Engineer: The target is a phage integrase family protein from an unclassified Streptomyces: MTQVEQPANLNRWTDSAARLITLILIRCGLRVSDACTIQFDCLLHDGQGAPYLRYFNKMSREAAVPIDEEIETEIRAQQQRILQRWPDGNPHLFPRLKGNADGTRHSYR

The starting antibody Fv, with heavy (H:) and light (L:) chains each numbered sequentially, is: VH: QVQLQQSGAELMKPGASVKISCKSTGYTFTKFDMEWIKQRPGHGLEWIGEIDPEDGKTNYNEKFKGKATFTADTSSNTAYMQLSSLTFEDSAVYYCARRGMKSVRSLFNYWGQGTSVTVSS VL: DIVMTQSPSSLSASLGGRVTITCKASQDIDRYLGWYQHRPGKGPRLLIHYGSLLYPGIPSRFSGGGSGRDYSFNISNLEPEDIATYYCLQVYSPSTFGGGTKLEIK

Computed backbone of the complex, before any changes:
Amino acid sequence: MTQVEQPANLNRWTDSAARLITLILIRCGLRVSDACTIQFDCLLHDGQGAPYLRYFNKMSREAAVPIDEEIETEIRAQQQRILQRWPDGNPHLFPRLKGNADGTRHSYR
Amino acid sequence: QVQLQQSGAELMKPGASVKISCKSTGYTFTKFDMEWIKQRPGHGLEWIGEIDPEDGKTNYNEKFKGKATFTADTSSNTAYMQLSSLTFEDSAVYYCARRGMKSVRSLFNYWGQGTSVTVSS
Amino acid sequence: DIVMTQSPSSLSASLGGRVTITCKASQDIDRYLGWYQHRPGKGPRLLIHYGSLLYPGIPSRFSGGGSGRDYSFNISNLEPEDIATYYCLQVYSPSTFGGGTKLEIK
């Protein structure tokens, strides 16, 4: 736990999250606002094991898009980073870091 | 720091009822579900059910419906499990455990020390 | 109810060694599974959650993996304090535990 809360570690965390958001925007075609509000429990698998990303669109309606192995791997890495900071869990895949001790606020970007 | 402190060991007769307490400190009691777990001597862990302290909603393992009753007292941050009509099969160590965040499928993150119940004639 | 079949029921290994424990679910549980250590006289301790994610404060010699119905748990570089019973727990639907694995160290 010694390095996670330092400013340099926060910048690396933010960079990793921004990279994942960028991958989602480019490969999944989501709007920025939809990507920033993705829930923590966003991975779905069909009956063949193929991964999908669950999100909520502008109308707050549930939707899903297929994703590749790289995006699935990066989402799980993000989930691990979140659970290191919030061991009880977090409702957001991209929670706001500063001023968010209980983790209930989401990222704007 | 999250702590769950359970009530002490109980020696009971068949047919009686017992009430086990689980006092929570170090977190907001109403924001997390409380789980109850049974372990008989020589057996593994068995989920009894859960309670949401915010509204008192419960979910019971079907096996324990009619046997276990959960309540929660938000003024004392204490969850309770009552076991009724005790039999020798109810002799076990009972645990409370706090789940993680309600908004996700969370695990049982923090556990009490256990309460031993012995049913003996 | 989802049945969790945990194997083996017991095992013995040497200090510094490695062990593997498995759990098979009766249906797909989508990695909603955790691994617990239970030492006598203490409450269980969460080691791995969400199938493979290390719980904060747990040494990295503990690991988990798998997906769907088939999950594994590993301990490397075994230490004396690892003497315990280990359980999987699924939380996909009404929670159920595996039968447990009692670990002894020679």

Analyst: Every structure and outcome here is a model prediction, not an experimental result.

Engineer: Would the binder be predicted to bind better or worse with histidine in place of H:Gly100 in CDR-H3 and alanine in place of L:Leu53 in CDR-L2?

Analyst: Far worse, apparently. H:Gly100 grazes the target's Asp88, and L:Leu53 rests against its Gln80 and Leu83. The candidate cannot be placed reliably, so crowding and lost hydrophobic contact are only possible causes.

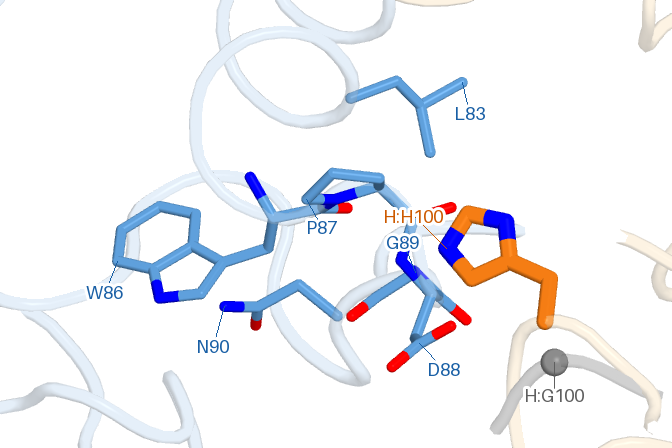
Histidine in place of H:Gly100, overlaid on the earlier pose near Asp88 and Gly89, with the old side chain gray, the new orange and target residues blue. Throughout, dashed lines are the polar contacts of just the one model drawn; the discussion ignores those that don't recur across predictions.

Engineer: With aspartate in place of H:Asn109 in CDR-H3, is the modelled binder stronger or weaker than the reference, our best so far?

Analyst: Much weaker. The asparagine hydrogen-bonds to the target's Asp88 and Pro87 backbone. No dependable pose emerges, but aspartate cannot donate those bonds and would probably repel Asp88.

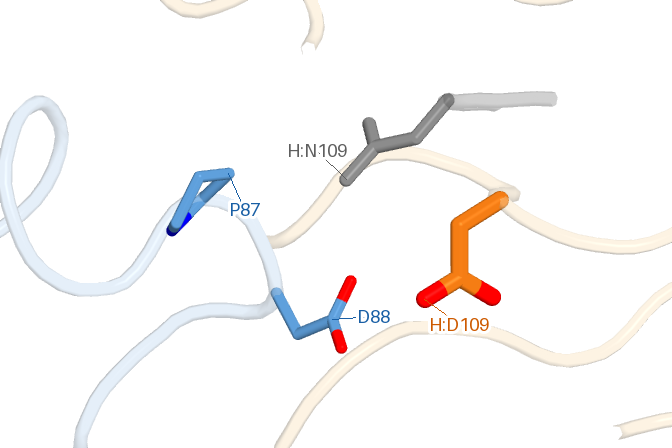
Aspartate in place of H:Asn109, with Pro87 and Asp88.

Engineer: Would tyrosine in place of H:Arg98 in CDR-H3, plus serine in place of L:Pro56 in CDR-L2, make a stronger or weaker candidate?

Analyst: Far weaker, the prediction suggests. The arginine forms a salt bridge with the target's Asp88, and the proline lies against Pro87. Losing the charge pair could matter, but the swaps come together and the new pose is uncertain.

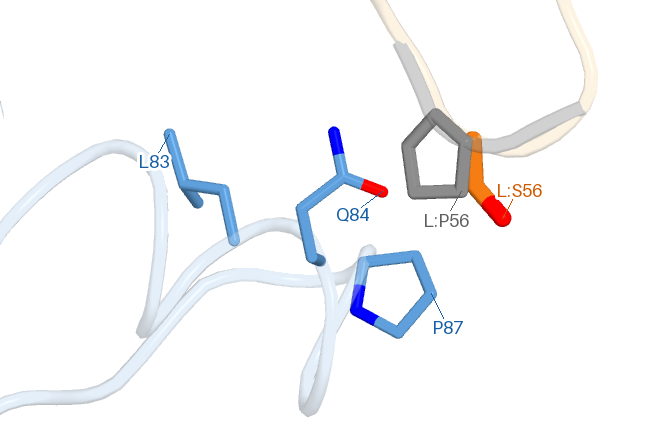
Serine in place of L:Pro56, overlaid on the earlier pose near Leu83, Gln84 and Pro87.

Engineer: Tell me whether methionine in place of H:Ser106 in CDR-H3, with glutamate in place of L:Asp30 in CDR-L1, affects binding.

Analyst: It seems to: predicted binding improves, and this becomes the reference. Methionine reaches the target's Asp88 and Gly89, where serine had no lasting contact. Glutamate gives up aspartate's faint touch on Leu43 and His45. The added packing may help, though neither swap is isolated.

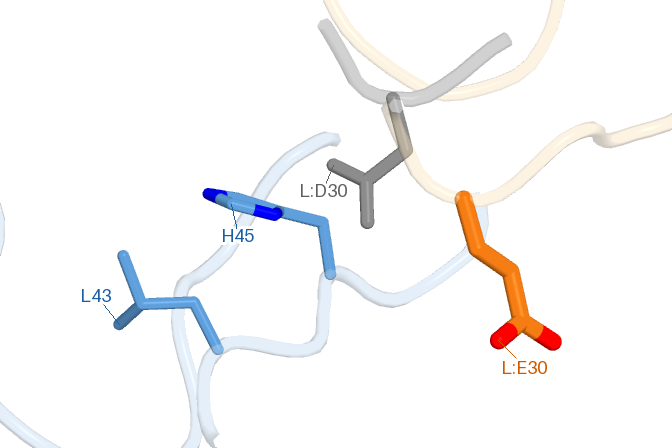
Glutamate in place of L:Asp30, with Leu43 and His45.

Engineer: Classify the effect on binding of arginine in place of H:Met101 and threonine in place of H:Val104, both in CDR-H3.

Analyst: Increased, in the prediction, so both carry forward. Arginine keeps methionine's backbone hydrogen bond to the target's Asp88 and trades packing for a bond to Gly89's backbone. Threonine touches Asn90 as well as valine's partner, Pro91. Polar groups plausibly suit this loop's exposed backbone.

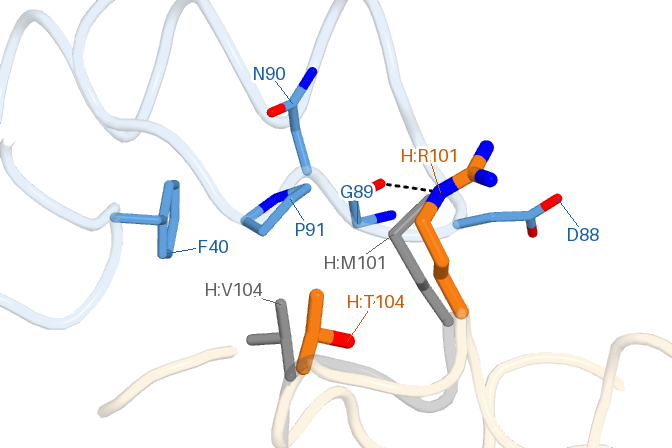
Arginine in place of H:Met101 and threonine in place of H:Val104, beside the loop from Asp88 to Pro91.

Engineer: Would aspartate in place of L:Glu30 and serine in place of L:Tyr32, both in CDR-L1, be expected to raise or lower binding?

Analyst: Lower it, most likely. In the current reference, the glutamate forms a salt bridge with the target's Arg54, and the tyrosine hydrogen-bonds to Asp41 and Arg54. Both replacements seem too short: serine loses contact, and aspartate sits near the like-charged Asp41.

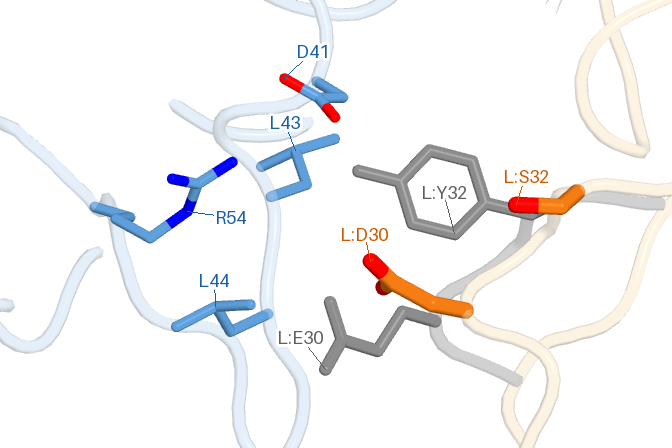
Aspartate in place of L:Glu30 and serine in place of L:Tyr32, with Asp41 and Arg54.

Engineer: Is predicted binding better or worse with threonine in place of H:Ser103 in CDR-H3 and histidine in place of L:Tyr55 in CDR-L2?

Analyst: Worse, apparently. Threonine, like serine, only brushes the target's Pro91. The tyrosine covers Leu83 and Pro87 and hydrogen-bonds to the latter's backbone. The smaller histidine hardly reaches either, making it the likelier cause.

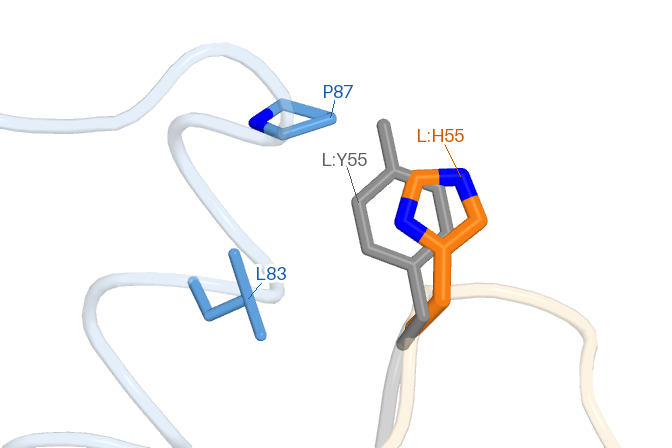
Histidine in place of L:Tyr55, with Leu83 and Pro87.

Engineer: Which describes lysine in place of H:Asn109 plus histidine in place of L:Tyr50 in CDR-L2: a stronger binder or a weaker one?

Analyst: A weaker one, as modelled. Lysine loses the asparagine's hydrogen bonds, despite a charge that might complement the target's Asp88. The tyrosine lies against Phe40, Asp41 and Gln79, whereas histidine just grazes Asp41. Either loss could be responsible.

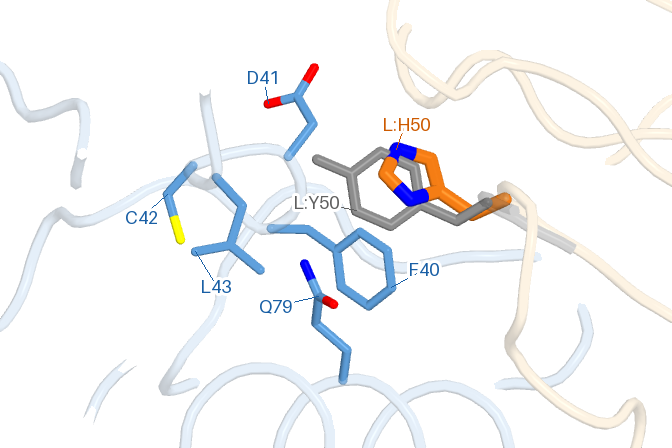
Histidine in place of L:Tyr50, with Phe40, Asp41 and Gln79.

Engineer: Would glutamate in place of H:Lys31 in CDR-H1 make a stronger or weaker candidate?

Analyst: Neither; predicted binding seems equivalent, and the reference stays. Neither residue holds any contact with the target, which probably explains why reversing the charge is tolerated.

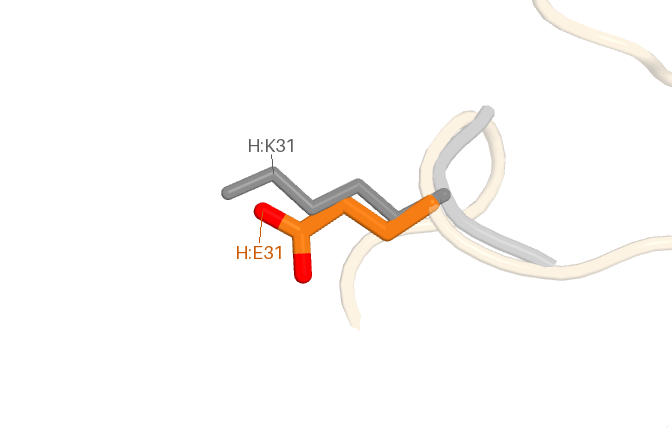
Glutamate in place of H:Lys31, with no target residue close enough to draw.

Engineer: Does arginine in place of H:Gly100 affect binding?

Analyst: It seems to: modelled binding weakens. Arginine leans on the target's Asp88 and gains a salt bridge with Asp102, but H:Arg101 loses its backbone bond to Asp88. H:Thr104 and H:Met106 also shed contacts, suggesting that bulk here disturbs the loop.

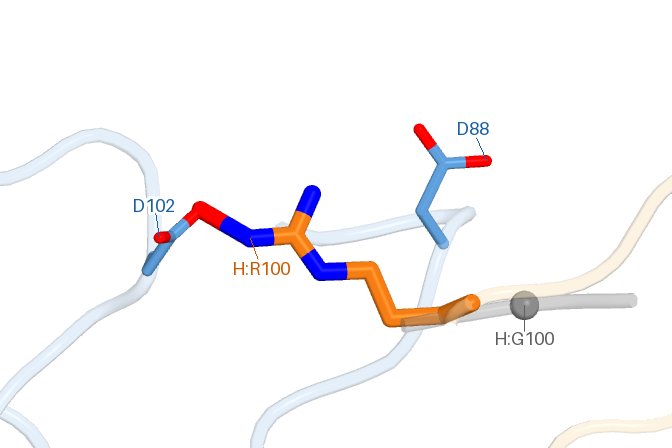
Arginine in place of H:Gly100, with Asp88 and Asp102.

Engineer: How would you classify predicted binding with alanine in place of H:Phe32 in CDR-H1 and tryptophan in place of L:Arg31 in CDR-L1?

Analyst: Essentially unchanged, so neither is kept. Alanine loses phenylalanine's contact with the target's Asp88. Tryptophan removes a positive charge near Arg76 and spreads over Leu43, Leu44, His45 and Arg76. A loss and a gain may be cancelling.

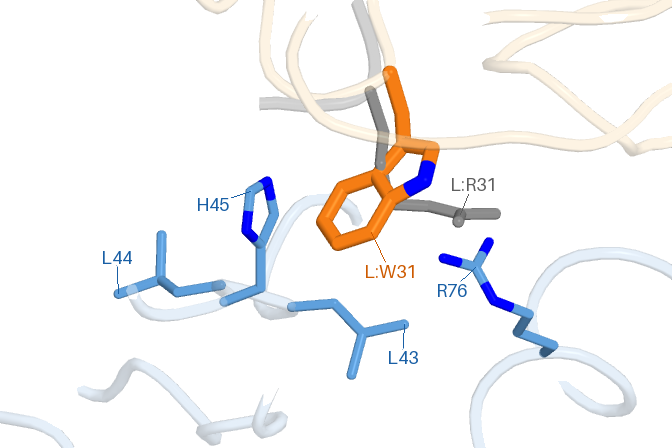
Tryptophan in place of L:Arg31, with Leu43, Leu44, His45 and Arg76.

Engineer: Would leucine in place of L:Arg31, alone, be expected to raise or lower binding?

Analyst: Raise it, most likely, and this is the new reference. Leucine settles against the target's Leu43 and His45. It probably helps both by supplying hydrophobic contact and by ending the repulsion with Arg76.

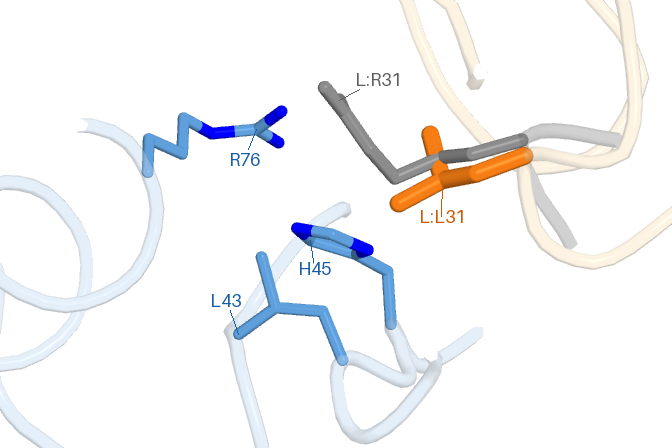
Leucine in place of L:Arg31, with Leu43, His45 and Arg76.

Engineer: Would it bind better or worse with tryptophan in place of H:Ser103 and arginine in place of L:Leu54 in CDR-L2?

Analyst: Worse, by the prediction. Tryptophan loses serine's slight touch on the target's Pro91, while arginine keeps leucine's backbone hydrogen bond to Gln80. These contacts do not really explain the drop.

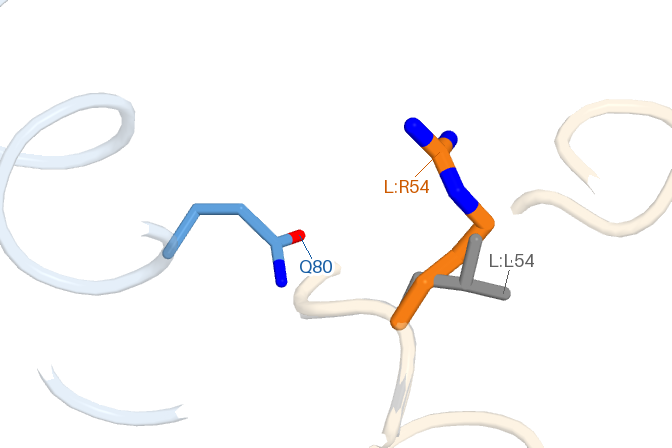
Arginine in place of L:Leu54, with Gln80.

Engineer: Is the modelled binder stronger or weaker with lysine in place of H:Phe32 and phenylalanine in place of L:Tyr50?

Analyst: Much weaker. Lysine turns packing against the target's Asp88 into a salt bridge, but the pose shifts. The light-chain ring, lacking its hydroxyl, leaves Asp41 for Gln80 and Leu83, and H:Asn109 loses its bond to Pro87. Either swap could drive the rearrangement.

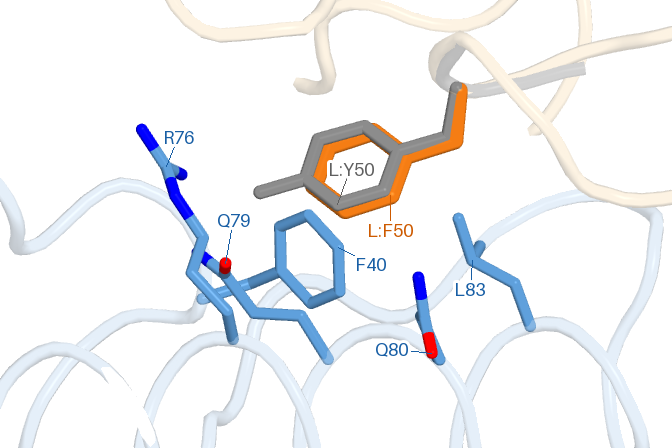
Phenylalanine in place of L:Tyr50, with the old binder overlaid on the new pose near Phe40, Gln79, Gln80 and Leu83.

Engineer: Would isoleucine in place of L:Leu31 and asparagine in place of L:Tyr50 give a stronger or weaker candidate?

Analyst: Weaker, going by the model. Isoleucine, branched nearer its backbone, only skims the target's Leu43 and His45. Asparagine hydrogen-bonds to Arg76 but gives up tyrosine's contact with Phe40, Asp41 and Gln79. The new bonding apparently cannot repay the lost packing.

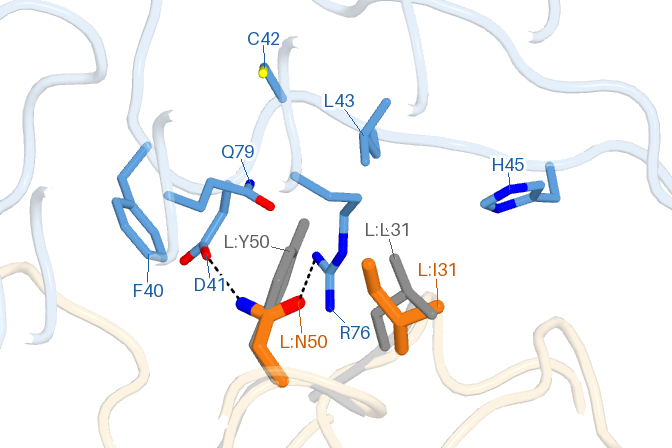
Isoleucine in place of L:Leu31 and asparagine in place of L:Tyr50, with Phe40, Leu43, His45 and Arg76.

Engineer: Tell me whether leucine in place of H:Gly100 and methionine in place of L:Leu53 affect binding.

Analyst: They seem to: predicted binding weakens sharply. The pose shifts, with the new leucine against the target's Gly89 and Asn90, and methionine leaving Phe40 and Gln79 for Leu83 and Gln84. H:Arg101 again loses its backbone bond to Asp88, which fits a need for glycine, though methionine may contribute.

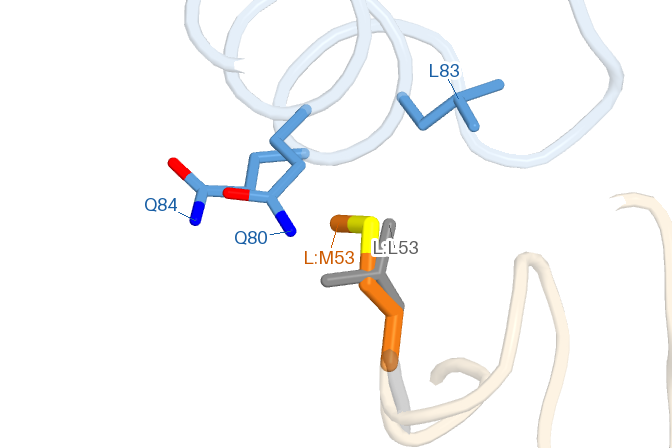
Methionine in place of L:Leu53, with the old binder overlaid on the new pose near Gln80, Leu83 and Gln84.

Engineer: Classify the effect on binding of isoleucine in place of H:Ser103 and glutamate in place of L:Tyr55.

Analyst: Decreased, as computed. Isoleucine sits more firmly on the target's Pro91, but glutamate loses tyrosine's hydrogen bond and most of its contact with Leu83 and Pro87. That nonpolar patch probably suits a large ring better than a charge.

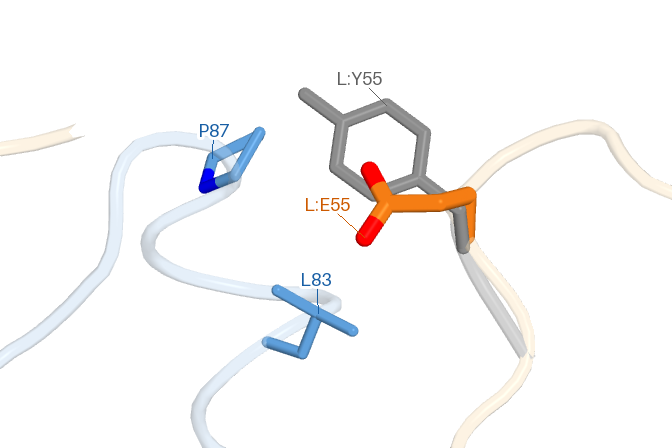
Glutamate in place of L:Tyr55, with Leu83 and Pro87.

Engineer: Would serine in place of H:Arg98 and glycine in place of L:Tyr32 be expected to raise or lower binding?

Analyst: Lower it greatly, most likely. The salt bridge to the target's Asp88 disappears, as do tyrosine's hydrogen bonds to Asp41 and Arg54. H:Thr104 and H:Arg105 pick up Asp41, apparently without compensating.

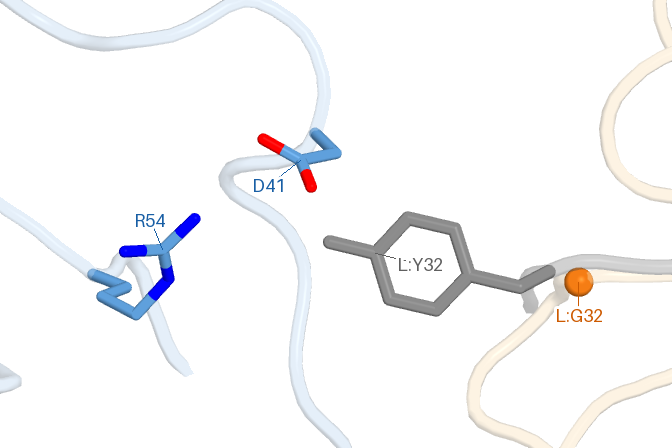
Glycine in place of L:Tyr32, with Asp41 and Arg54.

Engineer: Which design is best overall?

Analyst: The one carrying H:Arg101, H:Thr104, H:Met106, L:Glu30 and L:Leu31. It has a confidently modelled interface and is predicted to bind far better than the start: VH: QVQLQQSGAELMKPGASVKISCKSTGYTFTKFDMEWIKQRPGHGLEWIGEIDPEDGKTNYNEKFKGKATFTADTSSNTAYMQLSSLTFEDSAVYYCARRGRKSTRMLFNYWGQGTSVTVSS VL: DIVMTQSPSSLSASLGGRVTITCKASQDIELYLGWYQHRPGKGPRLLIHYGSLLYPGIPSRFSGGGSGRDYSFNISNLEPEDIATYYCLQVYSPSTFGGGTKLEIK

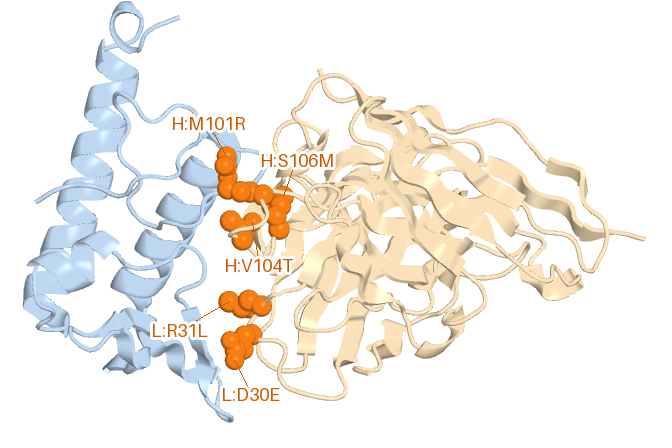
The final complex, with the target pale blue, the binder pale orange and side chains that differ from the start as orange spheres.

Engineer: What does this target want from a binder?

Analyst: Around the target's Asp88 loop, the predictions favor a positive charge at H:Arg98, a neutral hydrogen-bond donor at H:Asn109 and no side chain at H:Gly100. H:Arg101 and H:Thr104 add polar groups, and H:Met106 adds flexible packing.

On the light chain, they favor tyrosines: L:Tyr32 for the target's Asp41 and Arg54, L:Tyr50 for Phe40, Asp41 and Gln79, and L:Tyr55 for Leu83 and Pro87. L:Glu30 is long enough to reach Arg54, while L:Leu31 suits Leu43 and His45, and L:Leu53 the surface around Gln80. Many of these preferences are inferred from paired swaps.

The predictions argue against like charges beside the target's Asp88 or Arg76, shrinking those tyrosines, and gaining a salt bridge at the cost of the existing hydrogen bonds to the Asp88 loop.